Client: The target is a polyketide cyclase from Actinomycetota.

Target sequence: MGILAGVTSFEHSDSVVVETTPDALYALVSDVTRTGEWSPICQACWWNDDAEAGRVGATFTGRNVTPDRTWETVSTVTAAEPGREFGWVVAGKVVRWAYTLEPVGDGSTRLTESWHFTPEGIEFFHDKYGDDAEREIAARRDAAHDGIPRTLAAIKRIAES

Starting minibinder: SSEFEDNLALAYKILGKLEHALDQIERGEFKGDLDVYEEEIQKLRERIEKYEGPPYLIRILERLADEAEEELEEAREELRRR

This is the structural model for those sequences.
């Protein structure tokens, strides 16, 4: 058995089955203003222009908090397909995230959260960190590996309550 | 990718380099030249001036450029203290 592409340092994803419809789950996860209810580090998110909220091309800002720092990033929505996919790109091109939704069985939905570096994101980390770039990319993959299941579990609890 | 995304990526590259430089200065390990980042910020502002996007997107880019200038000044102050 070979190593699958999903185990590289540049990407990670995980899934959970949620006992709700794809449309209801989409309405929840596409509302970036609720991100703080499930994200381990994003404390708050807000649309930069409410008139564009939820549409492809809309931008939003996330305030991220860890024990060591607080910082803000701007993201752009790249996919907004109700009941199927909500995706965005962070900091102009660096990392892509997505929620994808697939109906499974009666009334349940498989929610997948995925993360990957773009080629531009890898170049960005090499520009920023030089010789340390691979270590820093690996740290972000490890953070996604730990954070994605926690995020999915929180979304499941909210959606099923 | 759009011209906004290209400018956004450039702004965040500058901010990331400054964040890393400040961290190195605080640890006494910085060996570079902060004036390079001043030149990069100027180039970003020239690109923003030419960008014909919606006003709220221009304001986002200008705020990031302002933040980069503030971080450059913070890095310069910290370097002088070391």
């Amino acid at each position: 058995m070979g190593i699958l592409a999903g185990v590289t340092s540049f990407e990670h994803s995980d899934s959970v089955v949620v006992e709700t419809t794809p449309d209801a789950l989409y309405a929840l996860v596409s509302d970036v203003t609720r991100t703080g209810e499930w994200s381990p580090i994003c404390q708050a998110c807000w649309w930069n222009d409410d008139a564009e909220a939820g549409r492809v091309g809309a931008t939003f800002t996330g305030r991220n908090v860890t024990p060591d720092r607080t910082w803000e990033t701007v993201s752009t929505v790249t996919a907004a397909e109700p009941g199927r996919e909500f995706g965005w790109v962070v900091a102009g091109k660096v990392v892509r995230w997505a929620y994808t939704l697939e109906p499974v069985g009666d009334g349940s939905t498989r929610l997948t959260e995925s993360w990957h570096f773009t080629p531009e994101g890898i170049e960005f980390f090499h520009d920023k960190y030089g010789d340390d770039a691979e270590r820093e990319i690996a740290a972000r993959r490890d953070a996604a590996h730990d954070g994605i299941p926690r995020t999915l579990a929180a979304i499941k609890r909210i959606a099923e309550s | 990718s759009s011209e906004f995304e290209d400018n956004l990526a450039l702004a965040y590259k500058i901010l990331g380099k400054l964040e890393h430089a400040l961290d190195q200065i605080e640890r006494g390990e910085f060996k570079g030249d902060l004036d390079v980042y001043e030149e990069e910020i100027q180039k970003l502002r020239e690109r923003i001036e030419k960008y014909e996007g919606p006003p709220y997107l221009i304001r986002i880019l200008e705020r990031l450029a302002d933040e980069a200038e503030e971080e450059l000044e913070e890095a310069r102050e910290e370097l002088r203290r070391r």

Consultant: Every structure and every effect on binding here is computed rather than measured.

Client: For the first step, is p.Glu5Lys bad news for predicted binding?

Consultant: Yes, very bad news. Glu5, in the binder's first helix, hydrogen-bonds to target Thr76 and lies against target Gly92. With lysine, the binder cannot be placed reliably. Reversing the charge may bring repulsion from nearby target Lys93.

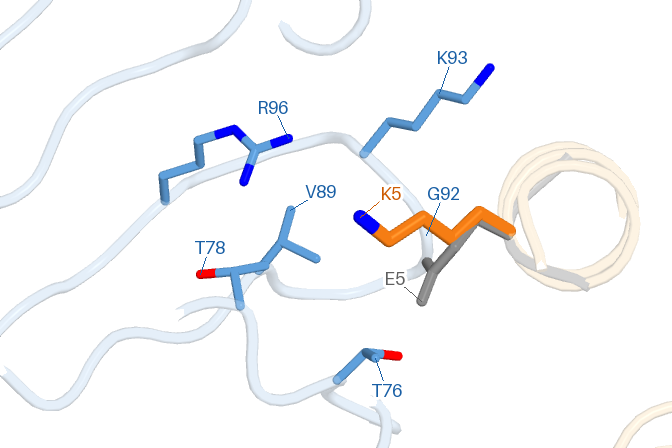
The p.Glu5Lys variant laid onto the earlier pose near target Thr76, Gly92 and Lys93, with the old side chain gray, the new one orange and target residues blue. The close-ups each come from a single predicted structure, whose polar contacts are dashed; the text goes by what most predictions agree on, which may be fewer bonds.

Client: Does p.Glu5Leu + p.Ala9Ser + p.Tyr12Met + p.Leu57Ile retain less predicted affinity than the starting design?

Consultant: Yes, far less, and its position becomes uncertain. Binder Tyr12 normally rests against target Thr73, Val74 and Ala91 and hydrogen-bonds to the Val74 backbone. Methionine lacks its ring and hydroxyl, but any of the four substitutions could be responsible.

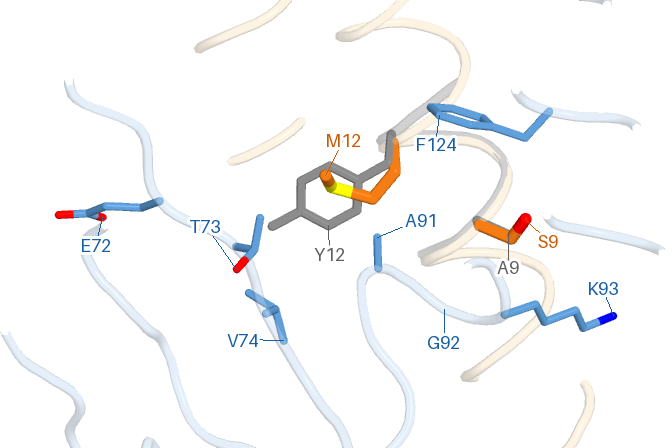
Substitutions p.Tyr12Met + p.Ala9Ser overlaid on the earlier pose, near target Val74, Ala91 and Gly92.

Client: Is modelled binding worse or better with p.Gly16Asp?

Consultant: Much worse, with no dependable bound structure. Binder Gly16 only grazes target Lys128, so lost contacts explain little. Perhaps a charged side chain fits poorly there.

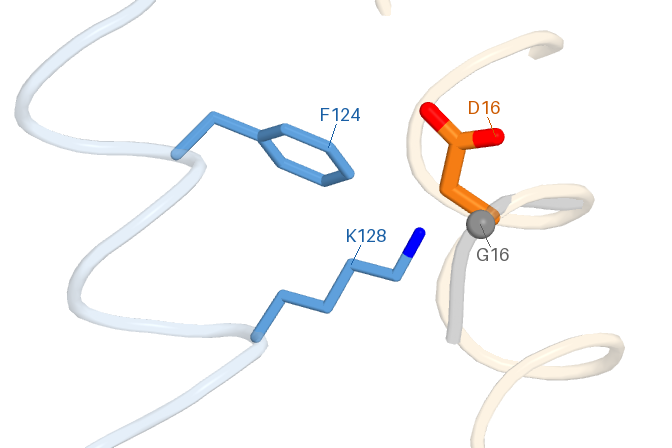
Substitution p.Gly16Asp beside target Phe124 and Lys128.

Client: Tell me what p.Ser1Met + p.Glu3Ser + p.Tyr12Leu + p.Lys13Ser does to predicted affinity.

Consultant: It lowers it sharply, leaving no clear binding arrangement. The binder gives up the Tyr12 ring and the salt bridge from Lys13 to target Asp127. Either might matter, but this step cannot separate the substitutions.

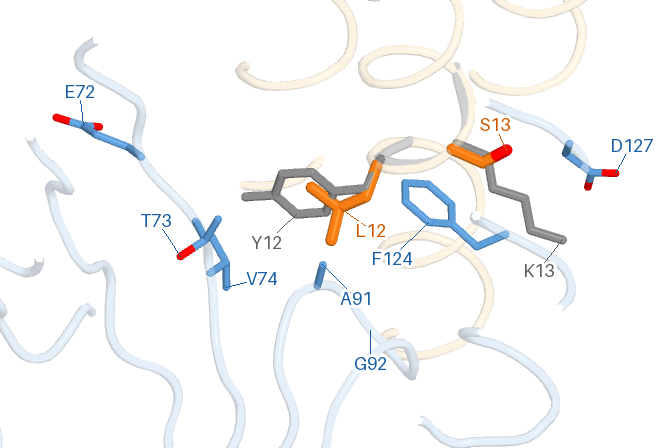
Substitutions p.Tyr12Leu + p.Lys13Ser overlaid on the earlier pose, near target Val74, Phe124 and Asp127.

Client: Is p.Leu8Met + p.Lys13Glu + p.Gly16Gln + p.Tyr56Arg bad news for computed binding?

Consultant: Yes, the loss is large, and the new contacts are unclear. Binder Tyr56, in the third helix, sits against target Asn48 and Asp49. Replacing it could hurt, as could putting an acid at binder position 13 opposite target Asp127.

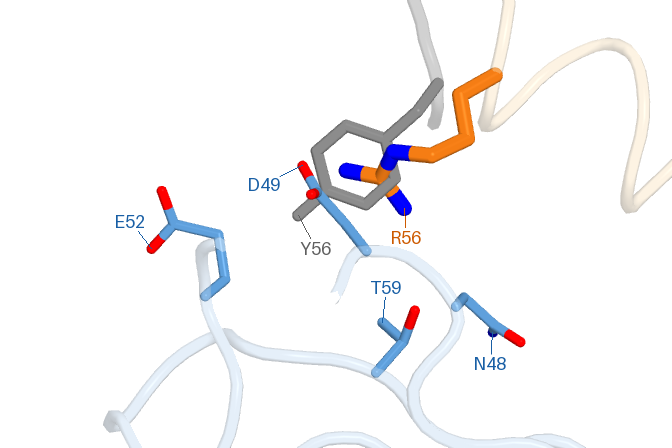
Substitution p.Tyr56Arg with target Asn48, Asp49, Glu52 and Thr59.

Client: Does p.Lys13Phe retain less predicted affinity than the best design so far?

Consultant: No, about the same, so the starting design stays. Phenylalanine keeps the contact with target Phe124 but loses the salt bridge to target Asp127, which suggests that bridge is dispensable. Elsewhere, binder Ala9 meets target Lys93, and binder Glu5 loses its hydrogen bond.

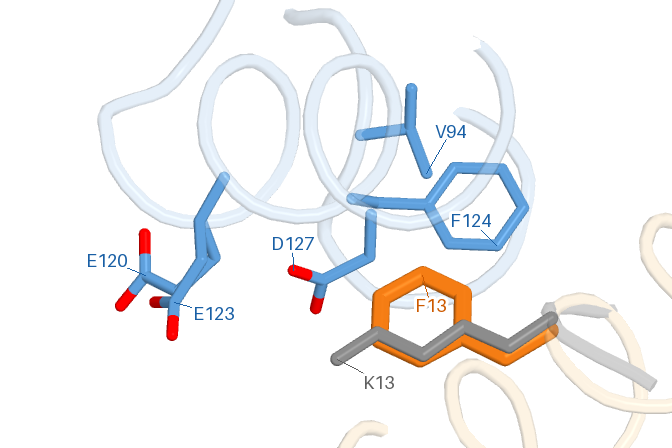
Substitution p.Lys13Phe near target Glu123, Phe124 and Asp127.

Client: Is binding expected to be worse or better with p.Ser1Glu + p.Leu8Phe + p.Ala9Val + p.Tyr12Phe?

Consultant: Far worse, without a trustworthy placement. Binder Leu8 and Ala9 both lie against the target loop at Gly92, and both grow bulkier while binder Tyr12 loses its hydroxyl. Crowding and a missing hydrogen bond are each plausible causes.

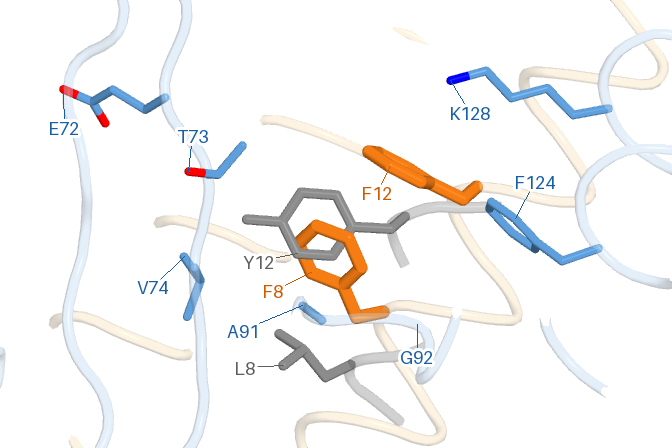
Substitutions p.Tyr12Phe + p.Leu8Phe near target Val74, Ala91 and Gly92.

Client: Tell me what p.Ala9Lys does to computed affinity.

Consultant: It lowers it greatly. Binder Ala9 touches target Gly92, whereas the lysine variant finds no convincing fit. Its positive charge may be unwelcome beside target Lys93.

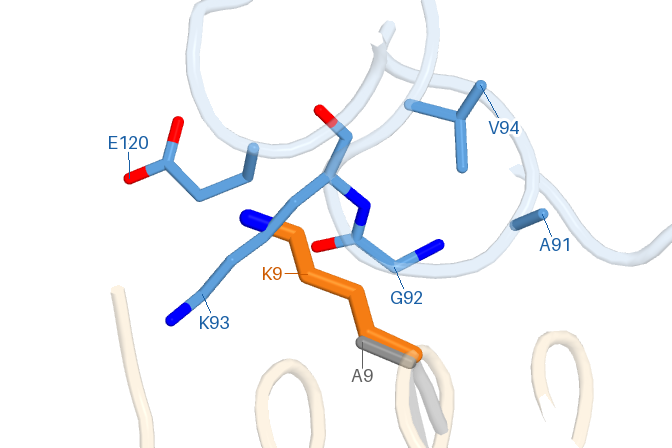
Substitution p.Ala9Lys overlaid on the earlier pose, near target Gly92, Lys93 and Glu120.

Client: Is p.Ser1Thr + p.Phe4Tyr + p.Tyr12Ala + p.Lys13Met bad news for predicted binding?

Consultant: Yes, very bad, and the complex is poorly defined. Alanine could hardly fill the space that binder Tyr12 occupies against target Thr73, Val74 and Ala91. That position is again a suspect, though other substitutions come with it.

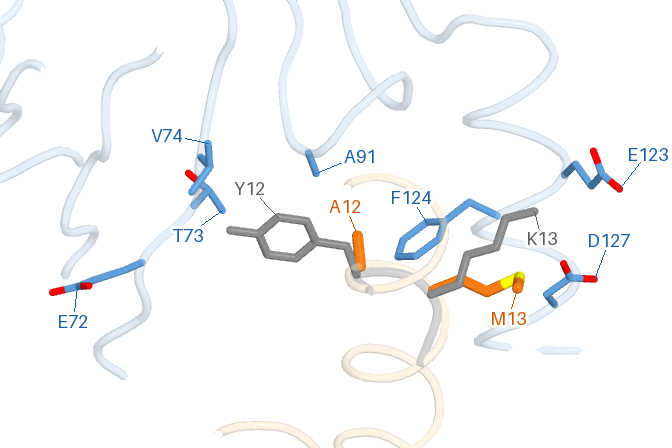
Substitutions p.Tyr12Ala + p.Lys13Met overlaid on the earlier pose, near target Val74, Phe124 and Asp127.

Client: Does the p.Asp6Ala variant retain less modelled affinity?

Consultant: Yes, far less, with no settled pose. Binder Asp6 forms a salt bridge with target Lys93 that alanine cannot make. Since this is the only substitution, the charge pair appears important.

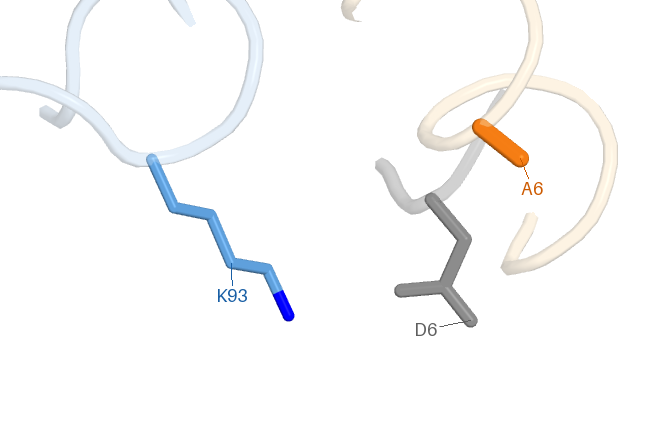
Substitution p.Asp6Ala beside target Lys93.

Client: Is predicted binding worse or better with p.Glu5Leu alone?

Consultant: Much better, and this becomes the best design so far. Leucine gives up the hydrogen bond to target Thr76, still touches Thr76 and Gly92, and reaches target Val89. Binder Ala9 also meets target Lys93. A hydrophobic side chain probably suits this partly nonpolar patch better than a carboxylate, which is costly to strip of water. The earlier combination containing it evidently hid a useful substitution.

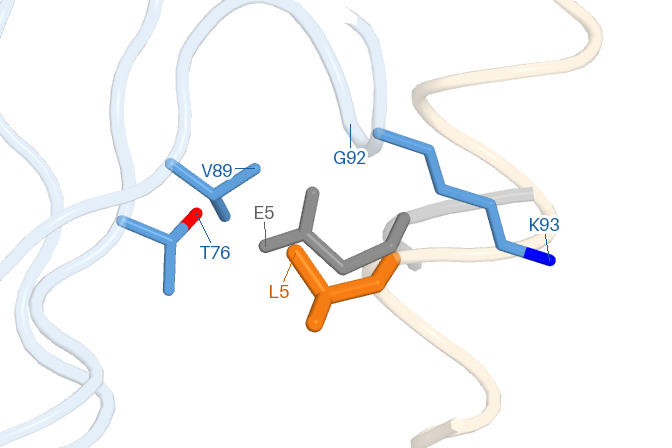
Substitution p.Glu5Leu among target Thr76, Val89, Gly92 and Lys93.

Client: Tell me what adding p.Ala9Tyr does to predicted affinity.

Consultant: It raises it, and is carried forward. Tyrosine keeps alanine's contacts with target Gly92 and Lys93, extends to target Val94 and Glu120, and hydrogen-bonds to the Glu120 backbone. Those gains seem to outweigh the lost packing of binder Lys13 against target Asp127. Size alone is therefore unlikely to explain the result with lysine here.

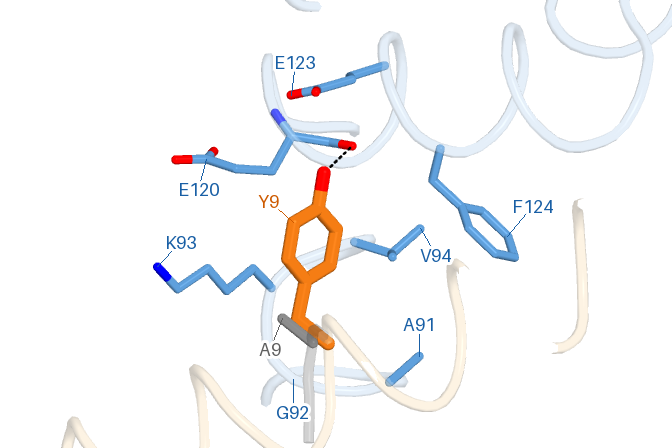
Substitution p.Ala9Tyr with target Gly92, Lys93, Val94 and Glu120.

Client: Is p.Glu71Val bad news for modelled binding?

Consultant: No, neither good nor bad, and it is not kept. At this position in the binder's third helix, neither side chain makes lasting contact with the target.

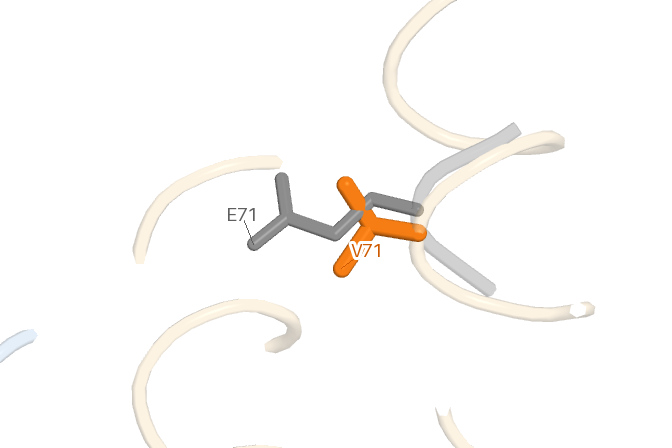
Substitution p.Glu71Val, with no target residue close enough to draw.

Client: Does p.Tyr12Ser retain less computed affinity than the best design so far?

Consultant: Yes, far less, and the binder loses its defined placement. This step isolates binder Tyr12. Serine has a hydroxyl too, but is probably too short to reach the backbone of target Val74 or cover target Thr73 and Ala91.

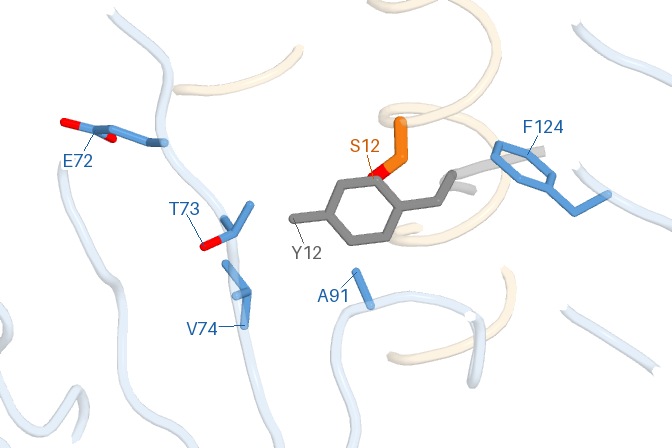
Substitution p.Tyr12Ser near target Thr73, Val74 and Ala91.

Client: Is predicted binding worse or better with p.Asn7Leu + p.Leu15Lys + p.His20Asn + p.Leu57Lys?

Consultant: Better, and all four are kept. Binder Asn20 preserves histidine's contact with target Lys128 and adds a hydrogen bond to the backbone of target Asp127. Binder Lys57 trades leucine's contact with target Thr59 for a hydrogen bond to the backbone of target Gly57. Binder Tyr56 now touches Thr59 and hydrogen-bonds to target Glu52. Binder positions 7 and 15 have no consistent partner before or after, so the new hydrogen bonds are a likely explanation, though no single substitution can be credited.

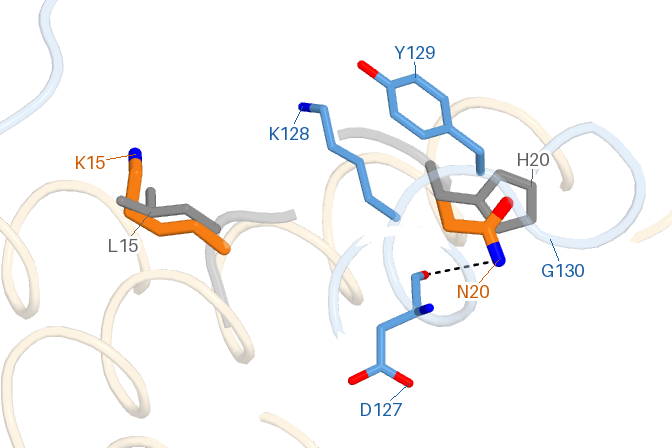
Substitutions p.His20Asn + p.Leu15Lys with target Asp127, Lys128 and Tyr129.

Client: Tell me what p.Leu8Phe does to expected affinity.

Consultant: It leaves it about unchanged, so leucine stays. Both side chains touch target Val74, Ala91 and Gly92, but the larger ring seems to shift its neighbours. Binder Tyr12 gains target Phe124 while losing target Thr73 and its hydrogen bond to Val74, and binder Tyr9 loses Gly92. That hydrogen bond is apparently not essential in this setting.

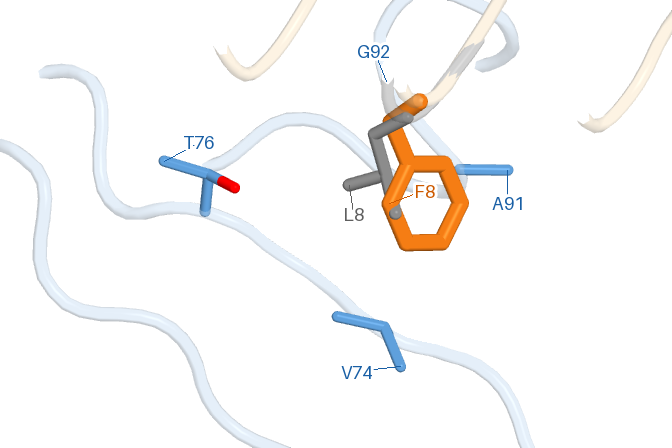
Substitution p.Leu8Phe near target Val74, Ala91 and Gly92.

Client: Is p.Phe4Tyr bad news for predicted binding?

Consultant: No, it makes little difference and is not adopted. Either ring rests on target Thr59, and the added hydroxyl gains no contact.

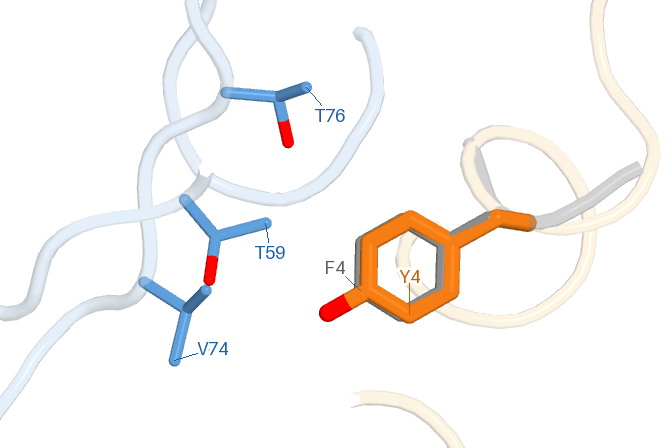
Substitution p.Phe4Tyr near target Thr59, Val74 and Thr76.

Client: Does p.Leu5Pro retain less modelled affinity than the best design so far?

Consultant: No, about the same, and leucine stays. Proline keeps the contact with target Gly92 but loses target Thr76 and Val89, so the contacts do not explain the tie. Proline is often tolerated near the start of a helix, and being nonpolar may be what counts here.

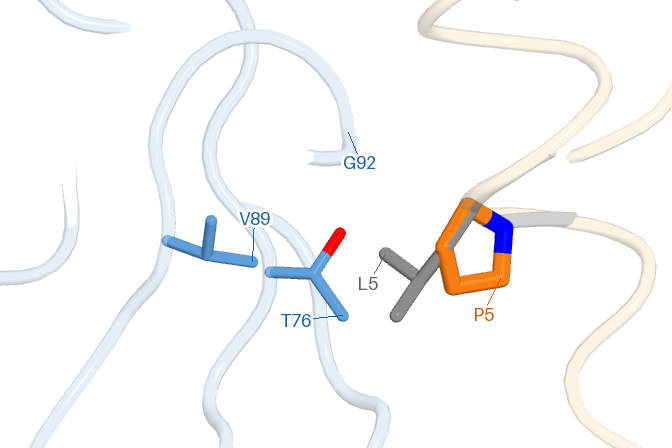
Substitution p.Leu5Pro beside target Thr76, Val89 and Gly92.

Client: Which design is best overall?

Consultant: The one carrying p.Glu5Leu + p.Asn7Leu + p.Ala9Tyr + p.Leu15Lys + p.His20Asn + p.Leu57Lys. It is predicted to bind far better than the start, with a confidently modelled interface.

Its sequence: SSEFLDLLYLAYKIKGKLENALDQIERGEFKGDLDVYEEEIQKLRERIEKYEGPPYKIRILERLADEAEEELEEAREELRRR

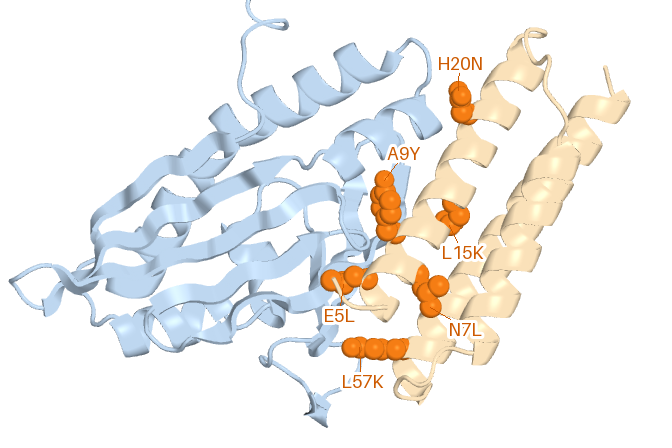
The final complex, with the target pale blue, the binder pale orange and side chains that differ from the start as orange spheres.

Client: What does this target want from a binder?

Consultant: The predictions favor a first helix that lays nonpolar and aromatic side chains around target Val74 and the Ala91 to Lys93 loop. On the binder, that means a nonpolar residue at 5, leucine or phenylalanine at 8, and tyrosines at 9 and 12, with Asp6 paired to target Lys93. Phenylalanine and tyrosine serve equally at binder position 4, as do lysine and phenylalanine at 13.

Around that core, the favored design has binder Asn20 and Lys57 hydrogen-bonding to the target backbone, although their benefit appears only within a group of substitutions. Binder Tyr56 and Ile60 add third-helix contacts around target Asn48.

The predictions argue against lysine at binder positions 5 or 9, aspartate at 16, removing the acid at 6, and shrinking Tyr12.